# Minibinder swaps against a phosphotransferase system IIB subunit

The target was the lactose/cellobiose-specific IIB subunit of a phosphotransferase system from Chloroflexota, possibly just one domain of it.

Target sequence: MAHKVILVSCVSGTATAETTAAKIRKIAAERKWDVSVKVAEFRKLKEAVPGCDVLVQIAPSDPTDYGIPKISGVPFLTGFELDETIETLDKIIKAESPKEPEKTD

Starting minibinder sequence: SRREPIRAVERAMEGFRREVLRIAKSPRDRRRFERAYRRARREIMREARREVFEDPEEAVEKLFPKFLERVVELLPAEN

A model of the two together, with the target as the first chain:
């Protein structure tokens, strides 16, 4: 299984992003996802994207296309539709990455 | 102008509101959120009116995190 990197960012600052990242790490452990979870400041987000496979973002007014899948981090804050969000993230993590051809069987 | 920073904070909070309501499917969840939103927004706007900001980005960077934290606090887990 190819290792994946989840990038977490919140326009409200790193505290909310770190809380969200902690929840994602717990879910990843429970689901045995082979992932790393990174936090980036919103202002430095474009610079943090290289090497990341999915962005979990809490920035409702940000329409930017970062070149990787982007999902809303809002469910991790509110609990609303959290199960569906986890399943979406699961599918993204398990999809083959066109950017990293390295695989270990 | 002092109004530009305040309007930027309002736009950020309203954008968040719209996203939550787009995601939340249950009328109950929407009502719970609306109550939390109104309270948090009121508190943040009171703080915004008492401060002076250099520009709209500064106001959003300072106040939007406080708004989010307050919304989450006021949304006691469905628990």
């Amino acid at each position: 299984m190819a290792h994946k990197v989840i990038l977490v960012s919140c326009v409200s600052g790193t505290a909310t992003a770190e809380t969200t990242a902690a929840k994602i790490r717990k879910i990843a452990a429970e689901r045995k996802w082979d992932v790393s979870v990174k936090v980036a400041e919103f202002r430095k987000l474009k610079e943090a994207v290289p090497g990341c496979d999915v962005l979990v973002q809490i920035a409702p007014s940000d329409p930017t296309d970062y070149g990787i899948p982007k999902i809303s981090g809002v469910p991790f804050l509110t609990g609303f539709e959290l199960d569906e969000t986890i399943e979406t993230l699961d599918k993204i993590i398990k999809a083959e990455s066109p950017k990293e051809p390295e695989k270990t069987d | 102008s002092r109004r530009e920073p305040i309007r930027a904070v309002e736009r950020a909070m309203e954008g968040f509101r719209r996203e939550v309501l787009r995601i939340a499917k249950s009328p109950r969840d929407r009502r719970r959120f609306e109550r939390a939103y109104r309270r948090a927004r009121r508190e943040i706007m009171r703080e915004a009116r008492r401060e002076v900001f250099e520009d709209p980005e500064e106001a959003v960077e300072k106040l939007f995190p406080k708004f989010l934290e307050r919304v989450v606090e006021l949304l006691p887990a469905e628990n």

Every structure here was computed, and every statement about binding was inferred from those structures rather than measured.

1. The first variant changed binder Ala12 to Phe in helix 1 and Phe33 to Val in helix 2. It was predicted to bind worse than the starting design, which remained the template, meaning the best design so far. Ala12 had made no consistent contact, while Phe33 had rested against the target's Phe80. Valine offers less surface to an aromatic ring, but the variant could not be placed reliably on the target, and neither swap could be blamed individually.

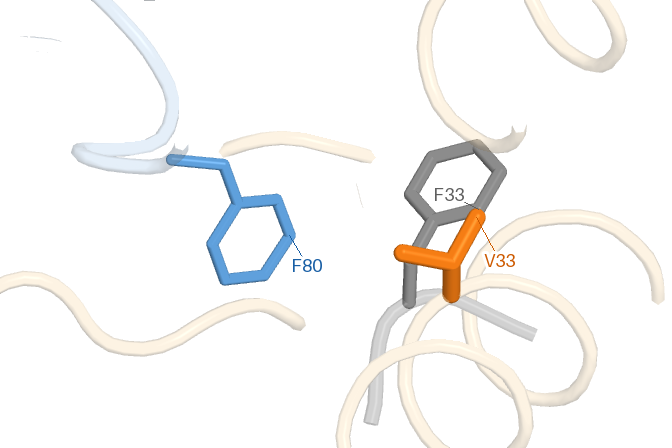
Binder Phe33 to Val beside target Phe80, with the old side chain in gray, the new one in orange and target residues in blue. These views use one predicted model apiece and draw its polar contacts as dashes; the text follows the consensus of the predictions, so the two can differ.

2. In binder helix 3, Leu68 went to Val and Leu75 to Tyr. The pair underperformed in silico and was dropped. Leu68 had only grazed target Cys10, Ser12 and Ile58, whereas Leu75 had sat against target Thr78 and Phe80. No dependable binding arrangement emerged. A shorter side chain at 68 or a bulkier, more polar one at 75 may have spoiled the fit.

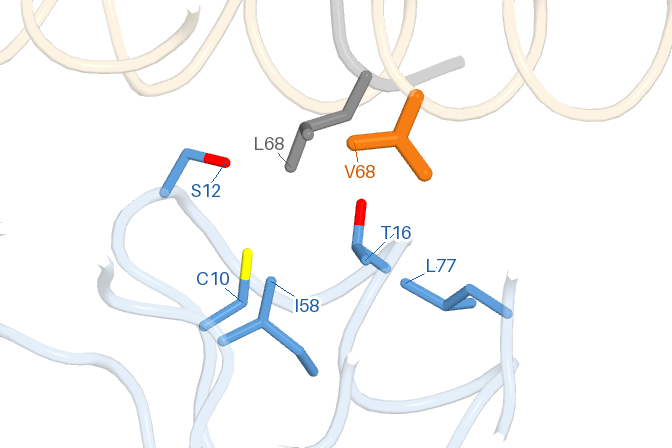
Binder Leu68 to Val, with target Cys10, Ser12, Thr16, Ile58 and Leu77.

3. Swapping binder Lys25 to Asn, in the loop after helix 1, together with Phe33 to Trp was disfavored by the calculation. In the template, which was retained, Lys25 lay against target Glu81 and Phe33 against target Phe80. Asparagine lacks the reach and positive charge of lysine, and tryptophan needs more room than phenylalanine. Either could have mattered, but the modelled complex was too uncertain to show new contacts.

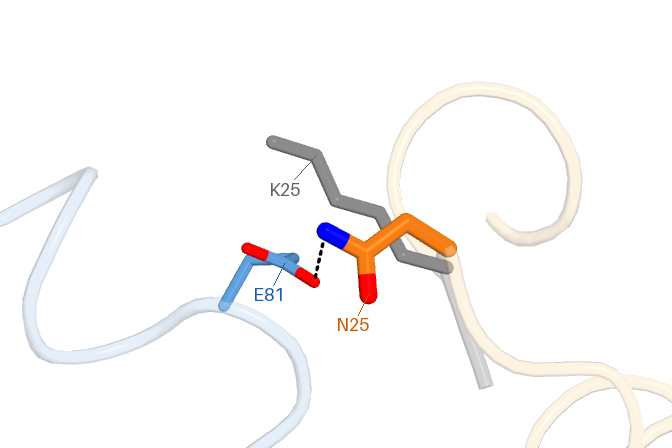
Binder Lys25 to Asn near target Glu81.

4. This variant combined binder Arg11 to Phe in helix 1 with Asp29 to Asn and Arg32 to Phe in helix 2. Predicted binding was essentially unchanged, so the template stayed. Phe11 reached target Ser61, where the arginine had made no lasting contact. Asn29 leaned on target Phe80 just as the aspartate had, and Phe32 lost the faint contact between Arg32 and that ring. Adding aromatic side chains at these apparently peripheral sites brought no net gain.

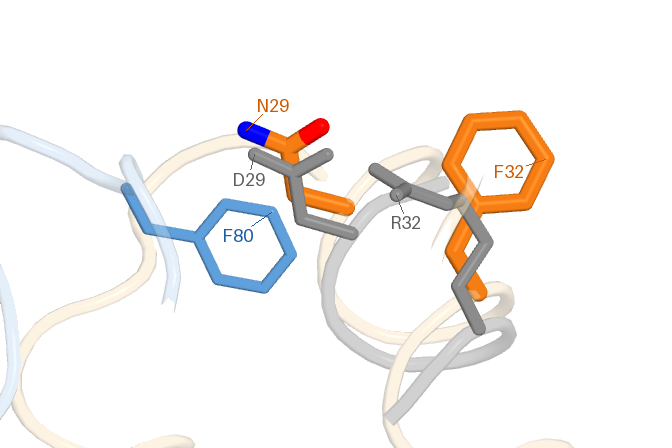
Binder Asp29 to Asn and Arg32 to Phe, with target Phe80.

5. On its own, binder Leu68 to Glu was predicted to weaken binding and was not kept. The leucine had made only marginal contact with target Cys10, Ser12 and Ile58, yet without it the binder found no reliable position. A plausible reading was that this part of helix 3 faced a sheltered spot, where a carboxylate would give up water without adequate compensation.

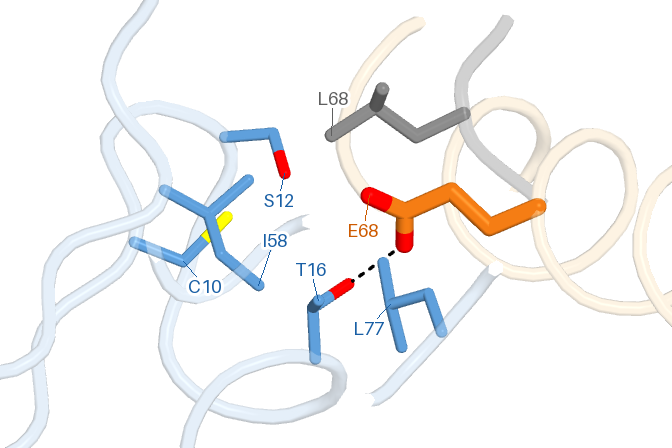
Binder Leu68 to Glu, shown with target Cys10, Ser12, Thr16, Ile58 and Leu77.

6. Binder Ala12 to Phe was paired with Gly15 to Glu, both in helix 1. This variant outperformed the starting design in silico by a wide margin and became the template. Phe12 met target Val11, a nonpolar contact that alanine had not supplied. Glu15 lightly brushed target Pro60 and Ser61, where glycine had brushed only Pro60. The ring may have extended the hydrophobic interface, and replacing glycine may have steadied the helix, but their contributions were not separated. Since Phe12 had also appeared in variant 1, its effect seemed to depend on the accompanying swap.

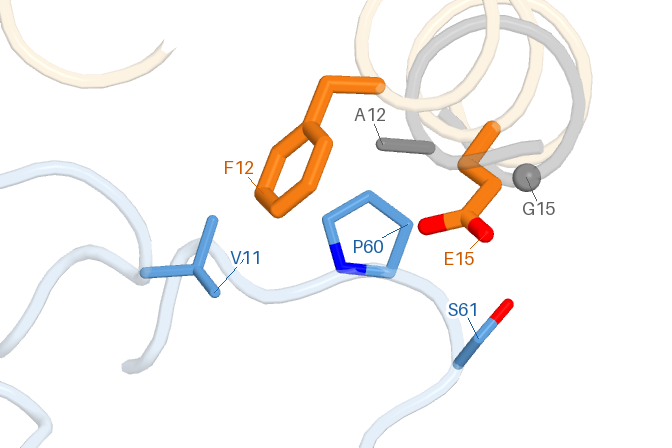
Binder Gly15 to Glu and Ala12 to Phe, with target Val11, Pro60 and Ser61.

7. Near the end of binder helix 1, Ile23 was changed to Thr. The swap was expected to hurt badly and was discarded. Isoleucine had nestled against target Val74, Pro75 and Glu81, while threonine kept just a glancing contact with Glu81. Both side chains branch at the beta carbon, but threonine is shorter and carries a hydroxyl. The valine and proline surface therefore appeared to need a larger, nonpolar partner.

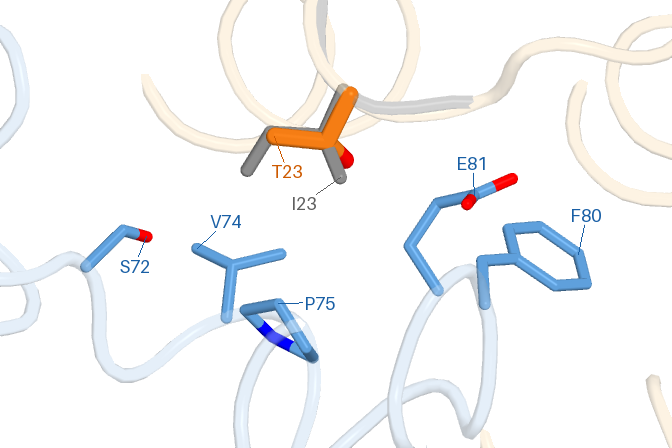
Binder Ile23 to Thr, with target Ser72, Val74, Pro75, Phe80 and Glu81.

8. The binder next received Ser26 to Arg in the loop, Arg32 to Lys in helix 2 and Phe64 to Val in helix 3. The calculation favored this variant, and all three swaps entered the template. Positions 26 and 32 had no persistent target contact before or after. Phe64 had covered target Val11 and Ser12, whereas Val64 met only Ser12, and binder Val60 now also settled against that serine. The smaller side chain may have let helix 3 seat more comfortably, although the gain could not be assigned to one swap.

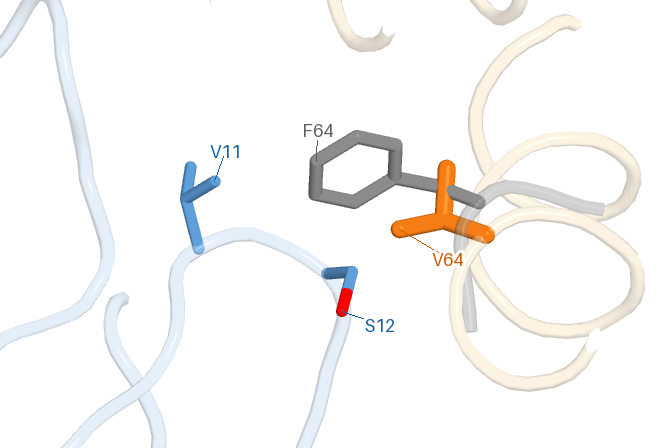
Binder Phe64 to Val beside target Val11 and Ser12.

9. With Phe16 to Val in helix 1, the binder was predicted to bind much worse, and the template kept its phenylalanine. The ring had lain against target Val74 and Leu77. Valine reached neither and merely skimmed target Pro60. Because both side chains are nonpolar, the result suggested that this site required size and reach as well as hydrophobicity.

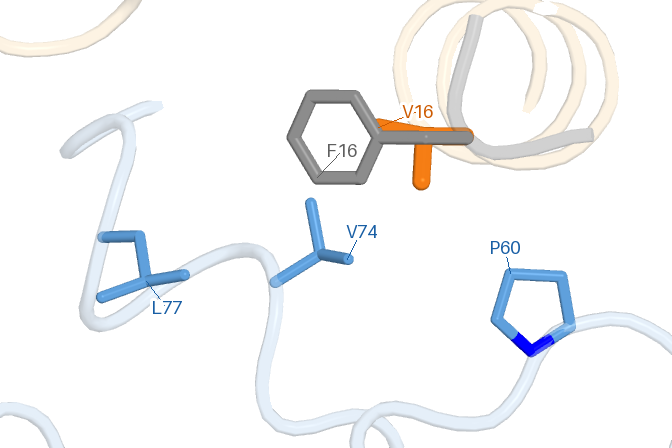
Binder Phe16 to Val, with target Pro60, Val74 and Leu77.

10. Binder Pro76 to Ala, late in helix 3, was predicted to strengthen binding and was carried forward. Neither residue made a sustained contact with the target, so the contacts did not explain the gain. Proline cannot donate a backbone hydrogen bond, and alanine may have made the helix more regular next to binder Leu75, an interface residue.

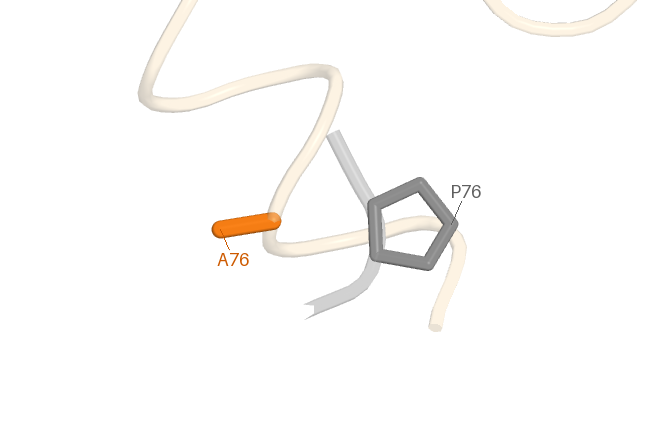
Binder Pro76 to Ala, with no target residue near enough to be drawn.

11. Binder Ile23 to Thr and Phe33 to Val were tried together. The combination underperformed the template in silico and was set aside. Thr23 sat against target Phe80 and Glu81 but gave up the isoleucine's hold on Val74 and Pro75, while Val33 still reached Phe80. Binder Lys25 traded its packing and backbone hydrogen bond with target Glu81 for a salt bridge to it, and binder Glu19 came away from target Pro60. The new ion pair apparently did not make up for the lost packing.

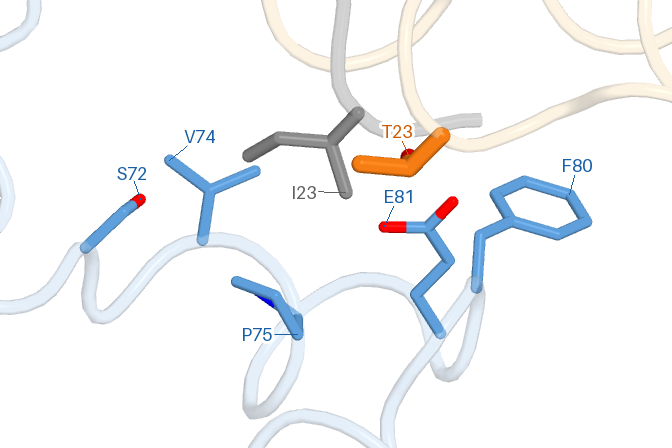
Binder Ile23 to Thr among target Ser72, Val74, Pro75, Phe80 and Glu81.

12. This variant carried binder Arg30 to Lys in helix 2, plus Val64 to Lys and Leu68 to Glu in helix 3. It was strongly disfavored by the calculation and was not adopted. Position 30 stayed clear of the target, and Lys64 met target Ser12 as valine had. Leu68, which by now rested against target Thr16 and Leu77, gave way to a glutamate that hydrogen bonded to Ser12 and Thr16. Binder Phe12 also lost target Val11 and Pro60, and binder Glu15 lost Ser61. Variant 5 made Glu68 a likely contributor, with polar bonds being a poor substitute for nonpolar packing here.

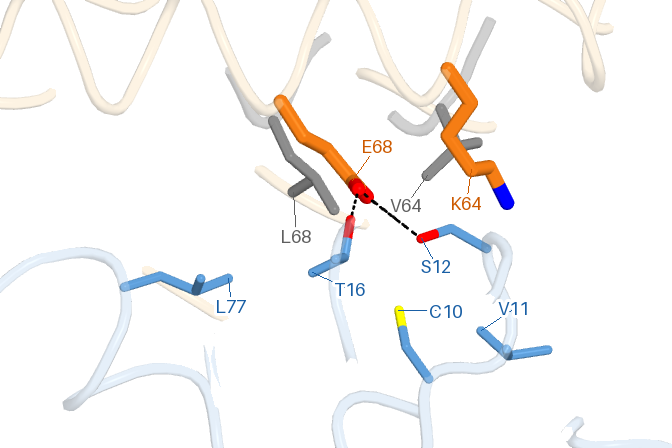
Binder Leu68 to Glu and Val64 to Lys, with target Cys10, Val11, Ser12, Thr16 and Leu77.

13. Binder Pro5 to Gln, early in helix 1, accompanied Ile23 to Thr. Together they were predicted to weaken binding sharply, leaving the template as it was. Position 5 did not engage the target with either side chain. Thr23 again lost target Val74 and Pro75 and only just reached Glu81. The resemblance to variant 7 pointed to the threonine as the main cause.

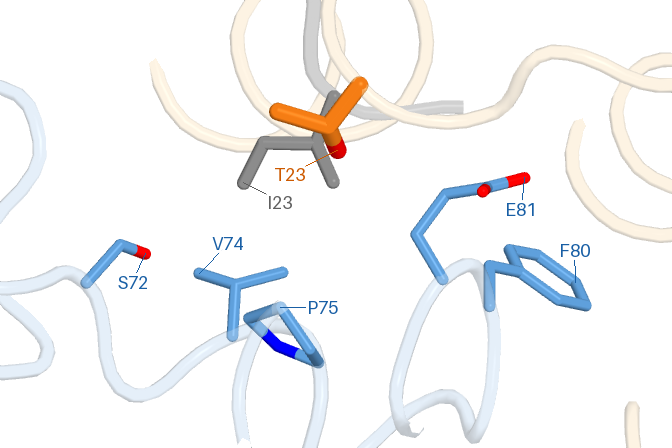
Binder Ile23 to Thr, shown with target Ser72, Val74, Pro75, Phe80 and Glu81.

14. Binder Ile23 to Thr was combined with Leu68 to Glu and Glu69 to Leu in helix 3. The set was expected to hurt and was not kept. Thr23 made only loose contact with target Ser72, Val74, Pro75 and Glu81. Glu68 hydrogen bonded to target Ser12 and Thr16 and still lay against Thr16, but left Leu77. Position 69 remained off the interface. Along helix 1, binder Phe16 moved from target Val74 to Leu77, Val20 picked up Val74, Phe12 lost Pro60 and Glu15 lost Ser61. This reshuffling seemed insufficient to offset two polar replacements at nonpolar sites.

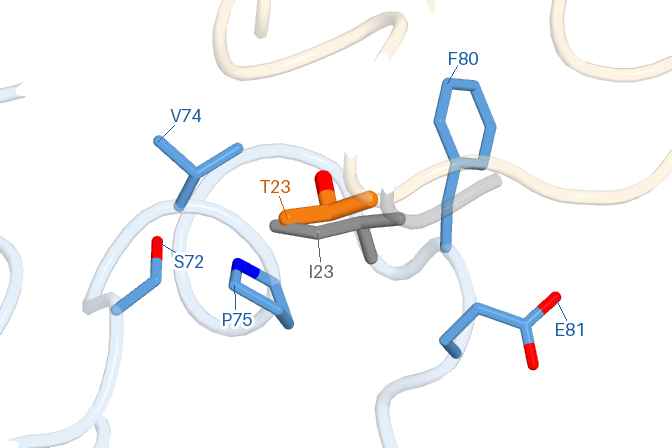
Binder Ile23 to Thr alongside target Ser72, Val74, Pro75, Phe80 and Glu81.

15. Binder Glu69 to Leu was then made alone. It was neutral in silico, and the template retained the glutamate. Neither side chain held a contact with the target. Although adjacent to Leu68, this position presumably pointed elsewhere around the helix, giving the added hydrophobic surface no target partner.

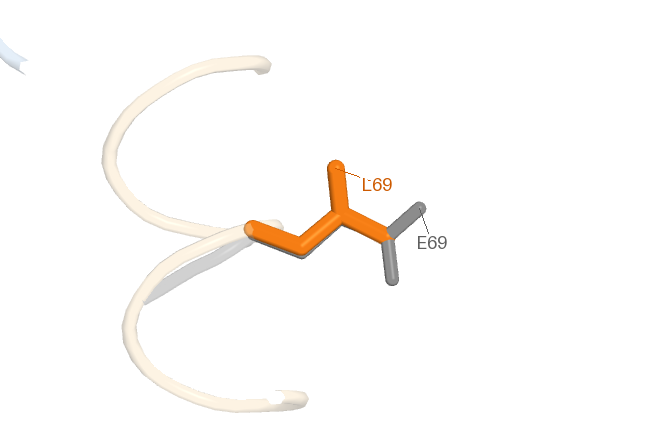
Binder Glu69 to Leu, with no target residue within drawing distance.

16. Pairing binder Ile23 to Thr with Leu68 to Glu gave a variant predicted to bind far worse, and it was discarded. Thr23 scarcely reached target Val74 and Glu81 and lost Pro75. Glu68 exchanged the leucine's packing against target Thr16 and Leu77 for a hydrogen bond to Ser12. As in variant 14, binder Phe16 shifted from target Val74 to Leu77 while Val20 took up Val74. The drop agreed with the results for each swap alone. The contacts did not clearly explain why variant 14, which also had Leu69, suffered less.

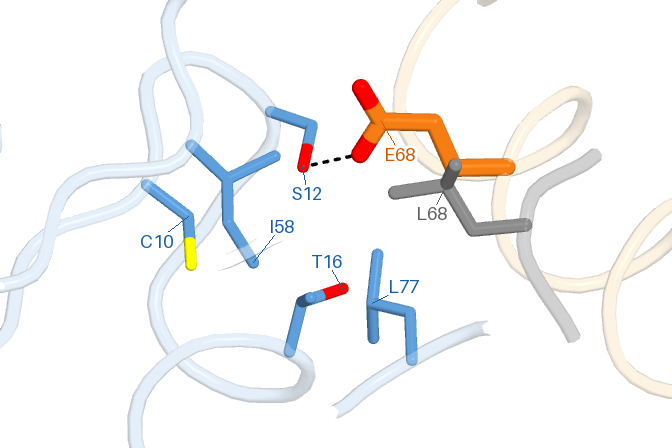
Binder Leu68 to Glu near target Cys10, Ser12, Thr16, Ile58 and Leu77.

The best design overall was variant 10, which carried Ala12 to Phe, Gly15 to Glu, Ser26 to Arg, Arg32 to Lys, Phe64 to Val and Pro76 to Ala. It was predicted to bind far better than the starting design, with a confidently modelled interface.

Final sequence: SRREPIRAVERFMEEFRREVLRIAKRPRDRRKFERAYRRARREIMREARREVFEDPEEAVEKLVPKFLERVVELLAAEN

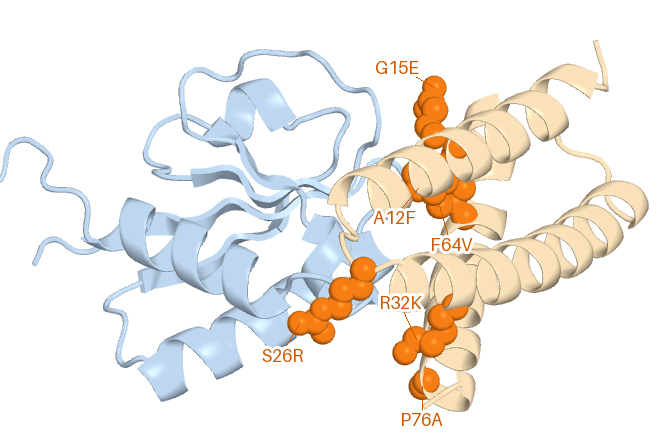
The final complex, with the target in pale blue, the binder in pale orange and side chains that differ from the start as orange spheres.

For this target, the predictions favored a largely nonpolar binding face. The clearest preferences on the binder were a large hydrophobic side chain at 16, where phenylalanine finally covered target Pro60 and Val74, isoleucine at 23 against Val74, Pro75 and Glu81, and leucine at 68 against Thr16 and Leu77. Target Phe80 was surrounded by binder Val20, Ala24, Asp29, Phe33 and Leu75. Variants altering Phe33 or Leu75 all fared worse, though each included another swap.

The calculation also favored binder Phe12 together with Glu15, facing target Val11, Pro60 and Ser61. The compact binder residues Val60, Val64 and Pro65 bordered target Ser12, and alanine was preferred to proline at binder position 76. Hydrogen bonds supplemented the packing, from binder Glu19 to target Ser72 and through a backbone contact between binder Lys25 and target Glu81. Binder Asp29 remained near the like-charged Glu81, but the variant that neutralized it showed no net benefit.

The predictions argued against shrinking binder position 16, making 23 smaller and polar, or placing an acid at 68, even when it formed new hydrogen bonds. They gave no reason to add hydrophobic side chains at positions such as 69 that did not reach the target.